Biochemist: The target is RsfS, a ribosomal silencing factor from Actinomycetota, and the binder is a nanobody.

Target sequence: MRPAPEPVSGAEGAGGLAERIAAIASDRKAEDIRVLEVGDLVGYTDQFVICTGNTERHTKAIHDAIYRELKDEGLMPRRVEGDREARWILMDYLECVIHIFTPEARGYYRLEQLWGEAPARAVD

Starting nanobody: DVQLQESGGGLVQAGGSLRLSCAASGSVDEVKAMGWWRQAPGKEREFVARINRDGEAALADSVKGRFTISIDSAENTLALQMNRLKPEDTAVYYCFAFTLFLYWGQGTQVTVSS

The predicted pose of the binder on its target:
């Protein structure tokens, strides 16, 4: 049985993973990348990473890059949904959840407005 | 998979009140938040209110002070109390449930006459 992890200071863990995912998405030309601090609102995760791929093929490519790079580092998502149709792909990495939308799906679902009081930041 | 059924819509005079209800069934244990959207003819859908699993609520500025959102977790029933209704509140109101994805029902019509 592994010992319990030590307490961490600062924003290591979840903050670091979200930034890494955002960087992967940016390298694959994802647009409008946002990180929302949702931990106090939802309770099941600390952060959403939300971004746009301009087509279903592009959202899938962003998904594939994130999946492969994190797998190479020993990280697997708990759950992936929507990757077949790729209009809204969700990747649940426990401490953060990634939402990859086509532009039409992002405008239709308006996920950020749902959590509008969450602190949010843009990532280039 | 969450199924949602709205009720309580209708015609009401300006200044009046209505109470909307939404019954949730299916995978309700996975629901993290519930709430209401509305869509008036010719307009985009507009966020109205959300309530989280712990009971924290958020309301759109346009309805703050007039609408109250609540949830009965024993019945998996969401309510929206709408007071001091205005003609601009006329819309189809959709209940939504958020798990990791977003689900919503068919909507219930609210019409506010002057």
């Amino acid at each position: 049985m592994r010992p319990a992890p030590e307490p961490v200071s600062g924003a290591e863990g979840a903050g670091g993973l979200a930034e890494r995912i955002a960087a992967i998405a940016s390298d694959r030309k994802a647009e409008d990348i946002r990180v929302l601090e949702v931990g106090d609102l939802v309770g099941y995760t600390d952060q959403f990473v939300i971004c746009t791929g301009n087509t279903e093929r592009h959202t899938k490519a962003i998904h594939d890059a994130i999946y492969r790079e994190l797998k190479d580092e020993g990280l697997m998502p708990r759950r992936v949904e929507g990757d077949r149709e790729a209009r809204w792909i969700l990747m649940d990495y426990l401490e953060c959840v990634i939402h990859i939308f086509t532009p039409e799906a992002r405008g239709y679902y308006r996920l950020e407005q749902l959590w509008g009081e969450a602190p949010a930041r843009a990532v280039d | 998979d969450v199924q949602l059924q709205e009720s309580g819509g209708g015609l009401v005079q300006a200044g009046g009140s209505l109470r909307l209800s939404c019954a949730a069934s299916g995978s309700v244990d996975e629901v993290k938040a519930m709430g209401w959207w509305r869509q008036a003819p010719g307009k985009e859908r507009e966020f109205v209110a959300r309530i989280n699993r712990d009971g924290e609520a958020a309301l759109a500025d346009s309805v703050k002070g007039r609408f109250t959102i609540s949830i009965d977790s024993a019945e998996n029933t969401l309510a929206l109390q709408m007071n001091r209704l205005k003609p601009e509140d006329t819309a189809v109101y959709y209940c939504f449930a958020f798990t990791l994805f977003l689900y919503w029902g068919q909507g219930t019509q609210v019409t506010v006459s002057s």

Where is the site?

Structural biologist: It spans the target's Leu41 to Phe48, a strand surface including Arg79, Glu81, Trp88 and Leu90, and the partly helical stretch from Tyr108 to Glu117. Numbering is sequential along each chain, with no antibody scheme. All structures and binding outcomes here are computed, not measured.

Biochemist: Would Phe98Leu, in the nanobody's CDR3, give me a better binder?

Structural biologist: No, a worse one is predicted. Phe98 rests against the target's Tyr44, Phe48, Leu111, Leu114 and Trp115. Leucine yields no reliable pose, perhaps because it underfills this hydrophobic pocket.

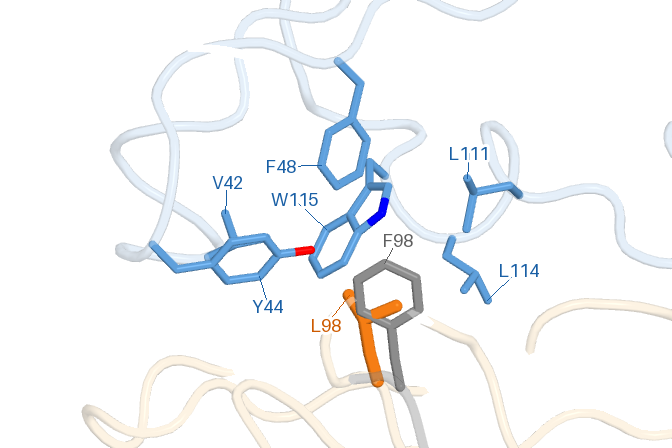
Phe98Leu near target Tyr44, Phe48 and Trp115, with the old side chain gray, the new orange and target residues blue. Only one of the repeated predictions is pictured each time, with dashes for its possible hydrogen bonds; the description keeps to bonds found in a majority of the models.

Biochemist: Is binding stronger or weaker with Phe98Ala?

Structural biologist: Weaker, in the prediction, again without a dependable pose. A methyl group presumably cannot replace the ring's packing.

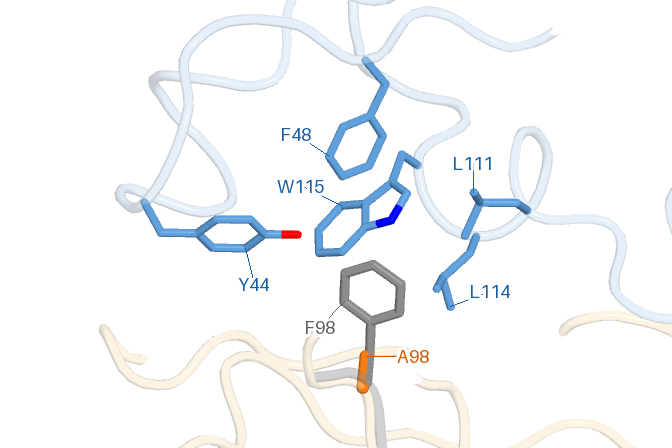
Phe98Ala laid onto the earlier pose, near target Phe48, Leu111 and Trp115.

Biochemist: Which binds more tightly, the Asn52Trp variant or the starting design?

Structural biologist: The starting design is predicted to. Asn52, in CDR2, hydrogen-bonds to the target's Leu41 backbone. Tryptophan leaves the pose uncertain and may be too bulky to keep that bond.

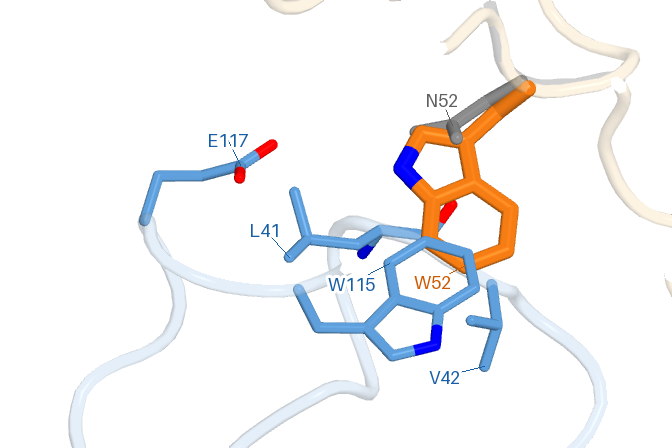
Asn52Trp laid onto the earlier pose, near target Leu41 and Val42.

Biochemist: Does Phe101Arg disrupt association?

Structural biologist: No, predicted association is greatly promoted. This CDR3 phenylalanine lies against the target's Glu81, Trp88 and Leu90. Arginine still touches Trp88, hydrogen-bonds to its backbone and forms a salt bridge with Glu81, probably suiting that acidic spot better. Nearby, binder Leu100 trades target Arg79 for Phe48, and Phe98 loses Tyr44. This variant becomes the current lead.

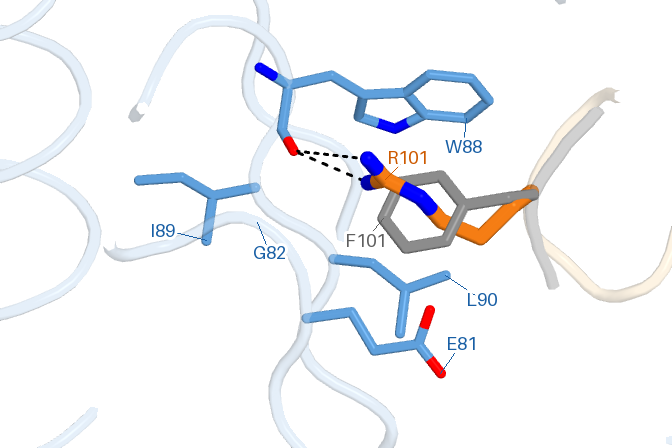
Phe101Arg with target Glu81, Trp88 and Leu90.

Biochemist: How does Arg50Ser/Leu102Phe alter the interaction?

Structural biologist: The modelled interaction is greatly diminished, with no trustworthy pose. Arg50, in CDR2, normally pairs with the target's Glu117, hydrogen-bonds to the Leu114 backbone and contacts Leu114 and Trp115. Leu102, in CDR3, sits against target Trp88 and Tyr109. Either mutation could be responsible.

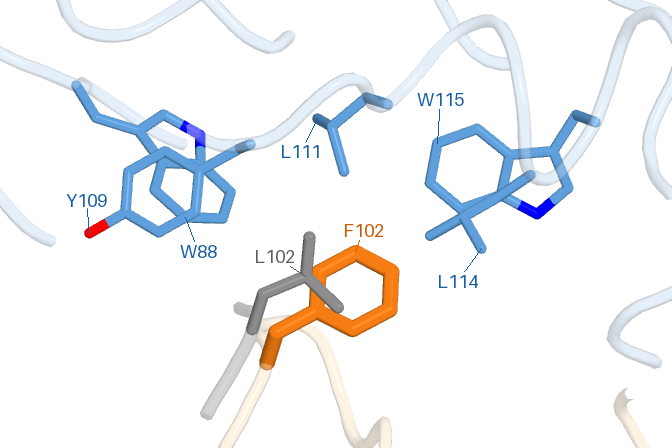
Leu102Phe with target Trp88 and Tyr109.

Biochemist: What does Lys32Phe/Leu102Met do to recognition?

Structural biologist: Predicted recognition is about unchanged, so the lead stays. In CDR1, Phe32 keeps lysine's contact with the target's Tyr44 and adds Val42. Met102 touches the same aromatic pair as leucine.

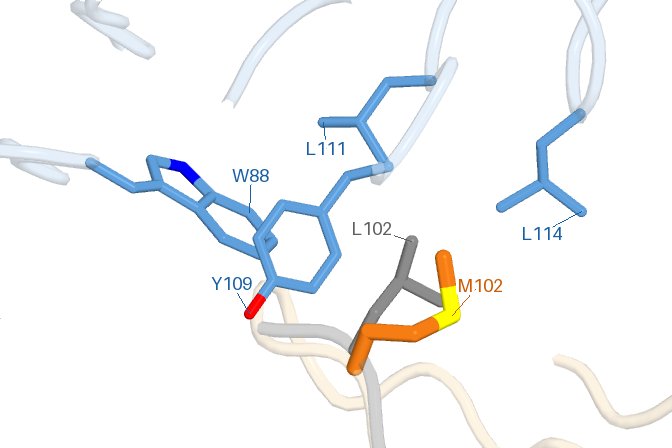
Leu102Met with target Trp88 and Tyr109.

Biochemist: Would Lys32Gln/Leu102Gly be a better binder?

Structural biologist: No, it is expected to be much worse. Gln32 contacts the target's Val42 and Tyr44 and hydrogen-bonds to the Gly43 backbone, while binder Thr99 gains a backbone bond to Tyr44. But Gly102 only grazes target Trp88 and loses Tyr109, and binder Leu100 shifts from Phe48 to Arg79. Lost packing may outweigh the new bonds, though the mutations' effects cannot be separated.

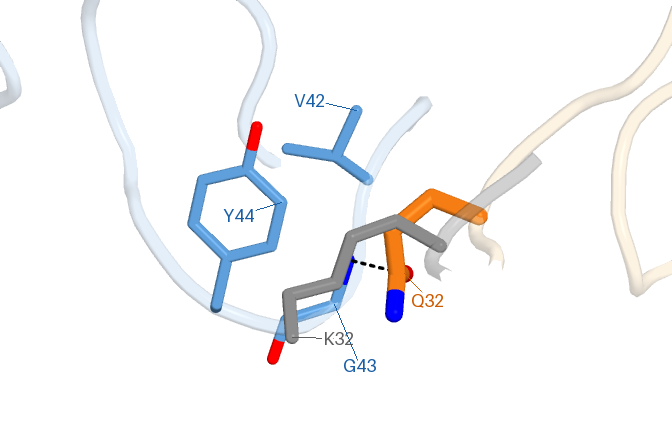
Lys32Gln with target Val42, Gly43 and Tyr44.

Biochemist: And Leu102Met alone, stronger or weaker?

Structural biologist: Much weaker, as modelled. Methionine retains the target's Trp88 and Tyr109, so its own contacts don't explain this. Elsewhere, binder Leu100 loses target Phe48, and binder Phe47 gains Gln113. The comparison suggests that Phe32 compensates for methionine in the double variant.

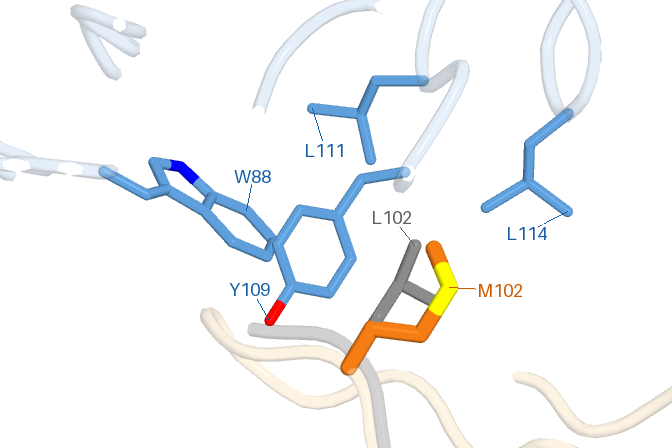
Leu102Met with target Trp88, Tyr109 and Leu111.

Biochemist: Which binds more tightly, Leu100Val or the current lead?

Structural biologist: The lead, by prediction. Leu100, in CDR3, touches the target's Tyr44, Phe48 and Leu90. Valine swaps Phe48 for Arg79, although binder Phe98 regains Tyr44. The shorter side chain seems unable to reach as deeply.

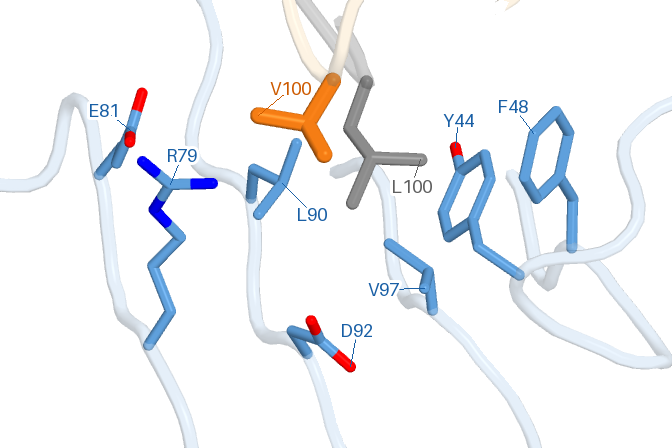
Leu100Val with target Tyr44, Phe48, Arg79 and Leu90.

Biochemist: Does Phe96Met disrupt association?

Structural biologist: No, computed association is promoted, making this the current lead. Both side chains, at the base of CDR3, meet the target's Leu114. Framework Phe47 gains target Gln113, while binder Lys32 comes near the like-charged target Arg79. Flexible methionine may fit more easily, but the contacts offer no clear explanation.

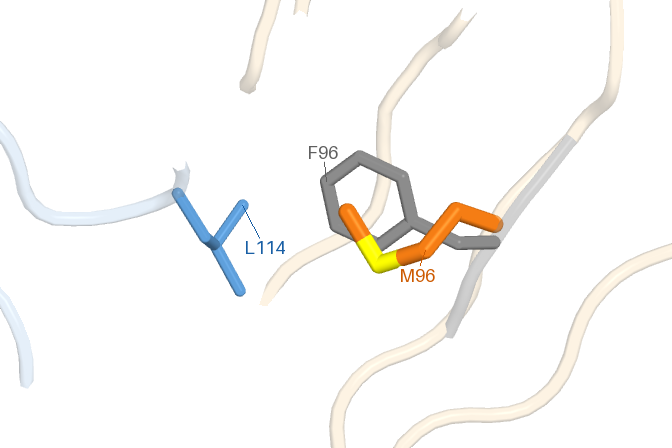
Phe96Met with target Leu114.

Biochemist: How does Phe98Tyr change the interaction?

Structural biologist: It is predicted to be diminished. Tyrosine hydrogen-bonds to the target's Tyr44 and keeps Leu111, Leu114 and Trp115, and binder Lys32 no longer sits close to Arg79. Yet both Tyr98 and Leu100 lose target Phe48. With leucine and alanine also faring worse, the pocket apparently prefers a full ring without a hydroxyl.

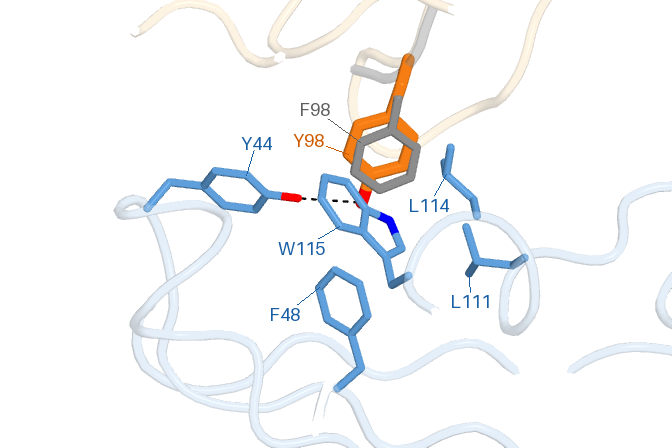
Phe98Tyr with target Tyr44, Phe48 and Trp115.

Biochemist: How does Asp54Leu affect recognition?

Structural biologist: Modelled recognition is essentially unchanged, and the mutation is not kept. Neither side chain makes lasting contact with the target from this CDR2 position.

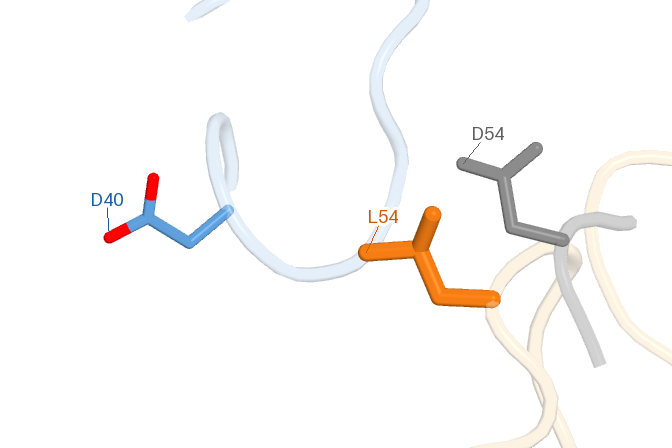
Asp54Leu with target Asp40.

Biochemist: Would ordering Arg50Met get me a better binder?

Structural biologist: No, the prediction is far worse, with no settled pose. Methionine is long but cannot supply the salt bridge to target Glu117 or the side-chain hydrogen bond to Leu114's backbone, so those polar links probably matter.

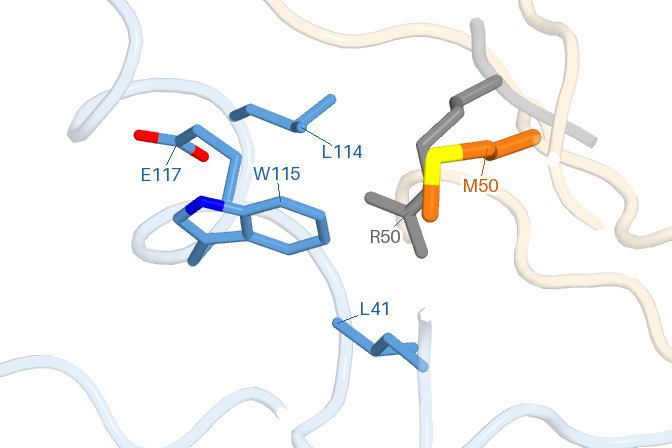
Arg50Met with target Leu114, Trp115 and Glu117.

Biochemist: Stronger or weaker with Leu102Arg?

Structural biologist: Predicted binding is far weaker, and no convincing pose emerges. Leucine's place against the target's Trp88 and Tyr109 may not accommodate a long, charged group. Since methionine alone also fares badly, shape probably counts alongside hydrophobicity.

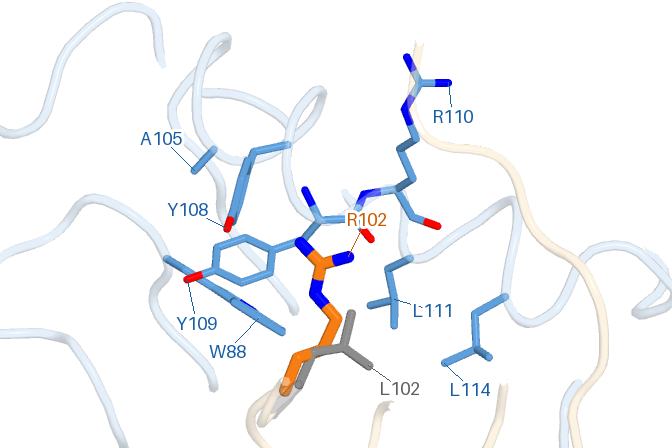
Leu102Arg laid onto the earlier pose, near target Trp88 and Tyr109.

Biochemist: Which binds more tightly, Lys32Leu/Glu56Lys or the current lead?

Structural biologist: The variant is predicted to, and it takes over as lead. Leu32 keeps the contact with the target's Tyr44 while removing a positive charge near Arg79. Position 56, in CDR2, has no persistent contact before or after. Relief of repulsion is plausible, but neither mutation appears alone, so neither can take the credit.

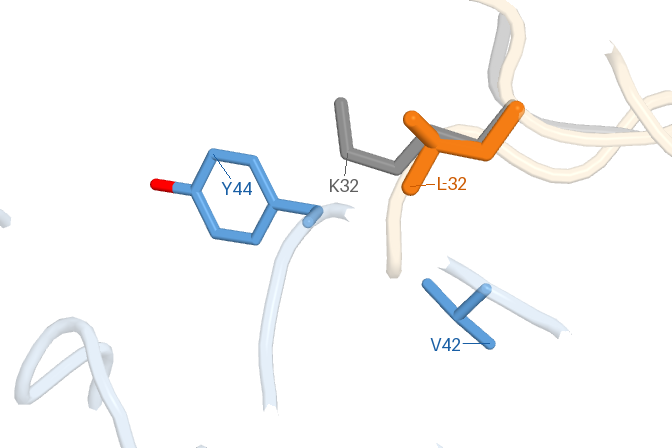
Lys32Leu with target Val42 and Tyr44.

Biochemist: Does Leu32Arg/Arg50Val disrupt association?

Structural biologist: Yes, severely in the prediction, leaving no credible pose. Arg32 replaces the leucine against the target's Tyr44 and restores a positive charge, while Val50 cannot pair with target Glu117. Both may contribute, although Arg50Met suggests that losing Arg50 could suffice.

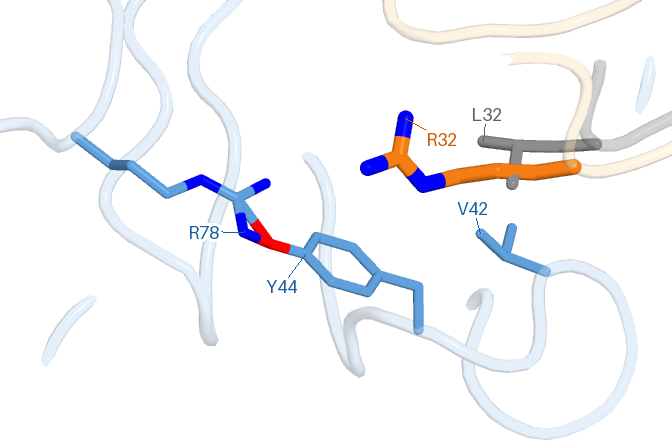
Leu32Arg with target Val42, Tyr44 and Arg78.

Biochemist: Which design is best overall?

Structural biologist: Lys32Leu/Glu56Lys/Phe96Met/Phe101Arg, which has a confidently modelled interface and is predicted to bind far better than the start.

Final sequence: DVQLQESGGGLVQAGGSLRLSCAASGSVDEVLAMGWWRQAPGKEREFVARINRDGKAALADSVKGRFTISIDSAENTLALQMNRLKPEDTAVYYCMAFTLRLYWGQGTQVTVSS

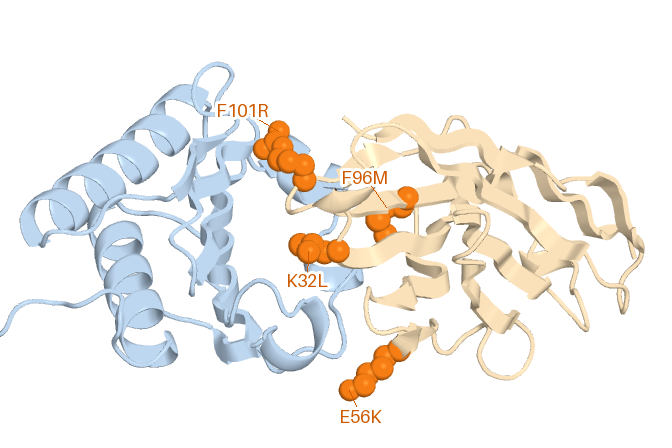
The final complex, with the target pale blue, the binder pale orange and side chains that differ from the start as orange spheres.

Biochemist: So what does this target want from a binder?

Structural biologist: The predictions favor a hydrophobic center flanked by paired charges. Binder Phe98 fills the pocket of target Phe48, Leu111, Leu114 and Trp115, Leu100 reaches Phe48, Leu102 lies against Trp88 and Tyr109, and Met96 meets Leu114. Around them, binder Arg101 pairs with target Glu81 and Arg50 with Glu117, each also hydrogen-bonding to backbone, while the small, polar Asn52 bonds to Leu41. Framework Trp37, Glu44 and Phe47 cover the target's Arg110, Gln113 and Leu114, though no variant probes them. An uncharged side chain at binder position 32 is tentatively favored.

The predictions argue against removing Arg50, adding bulk at 52, shrinking or hydroxylating Phe98, shortening Leu100 or replacing Leu102. An added hydrogen bond does not appear to make up for lost packing against the target's Phe48.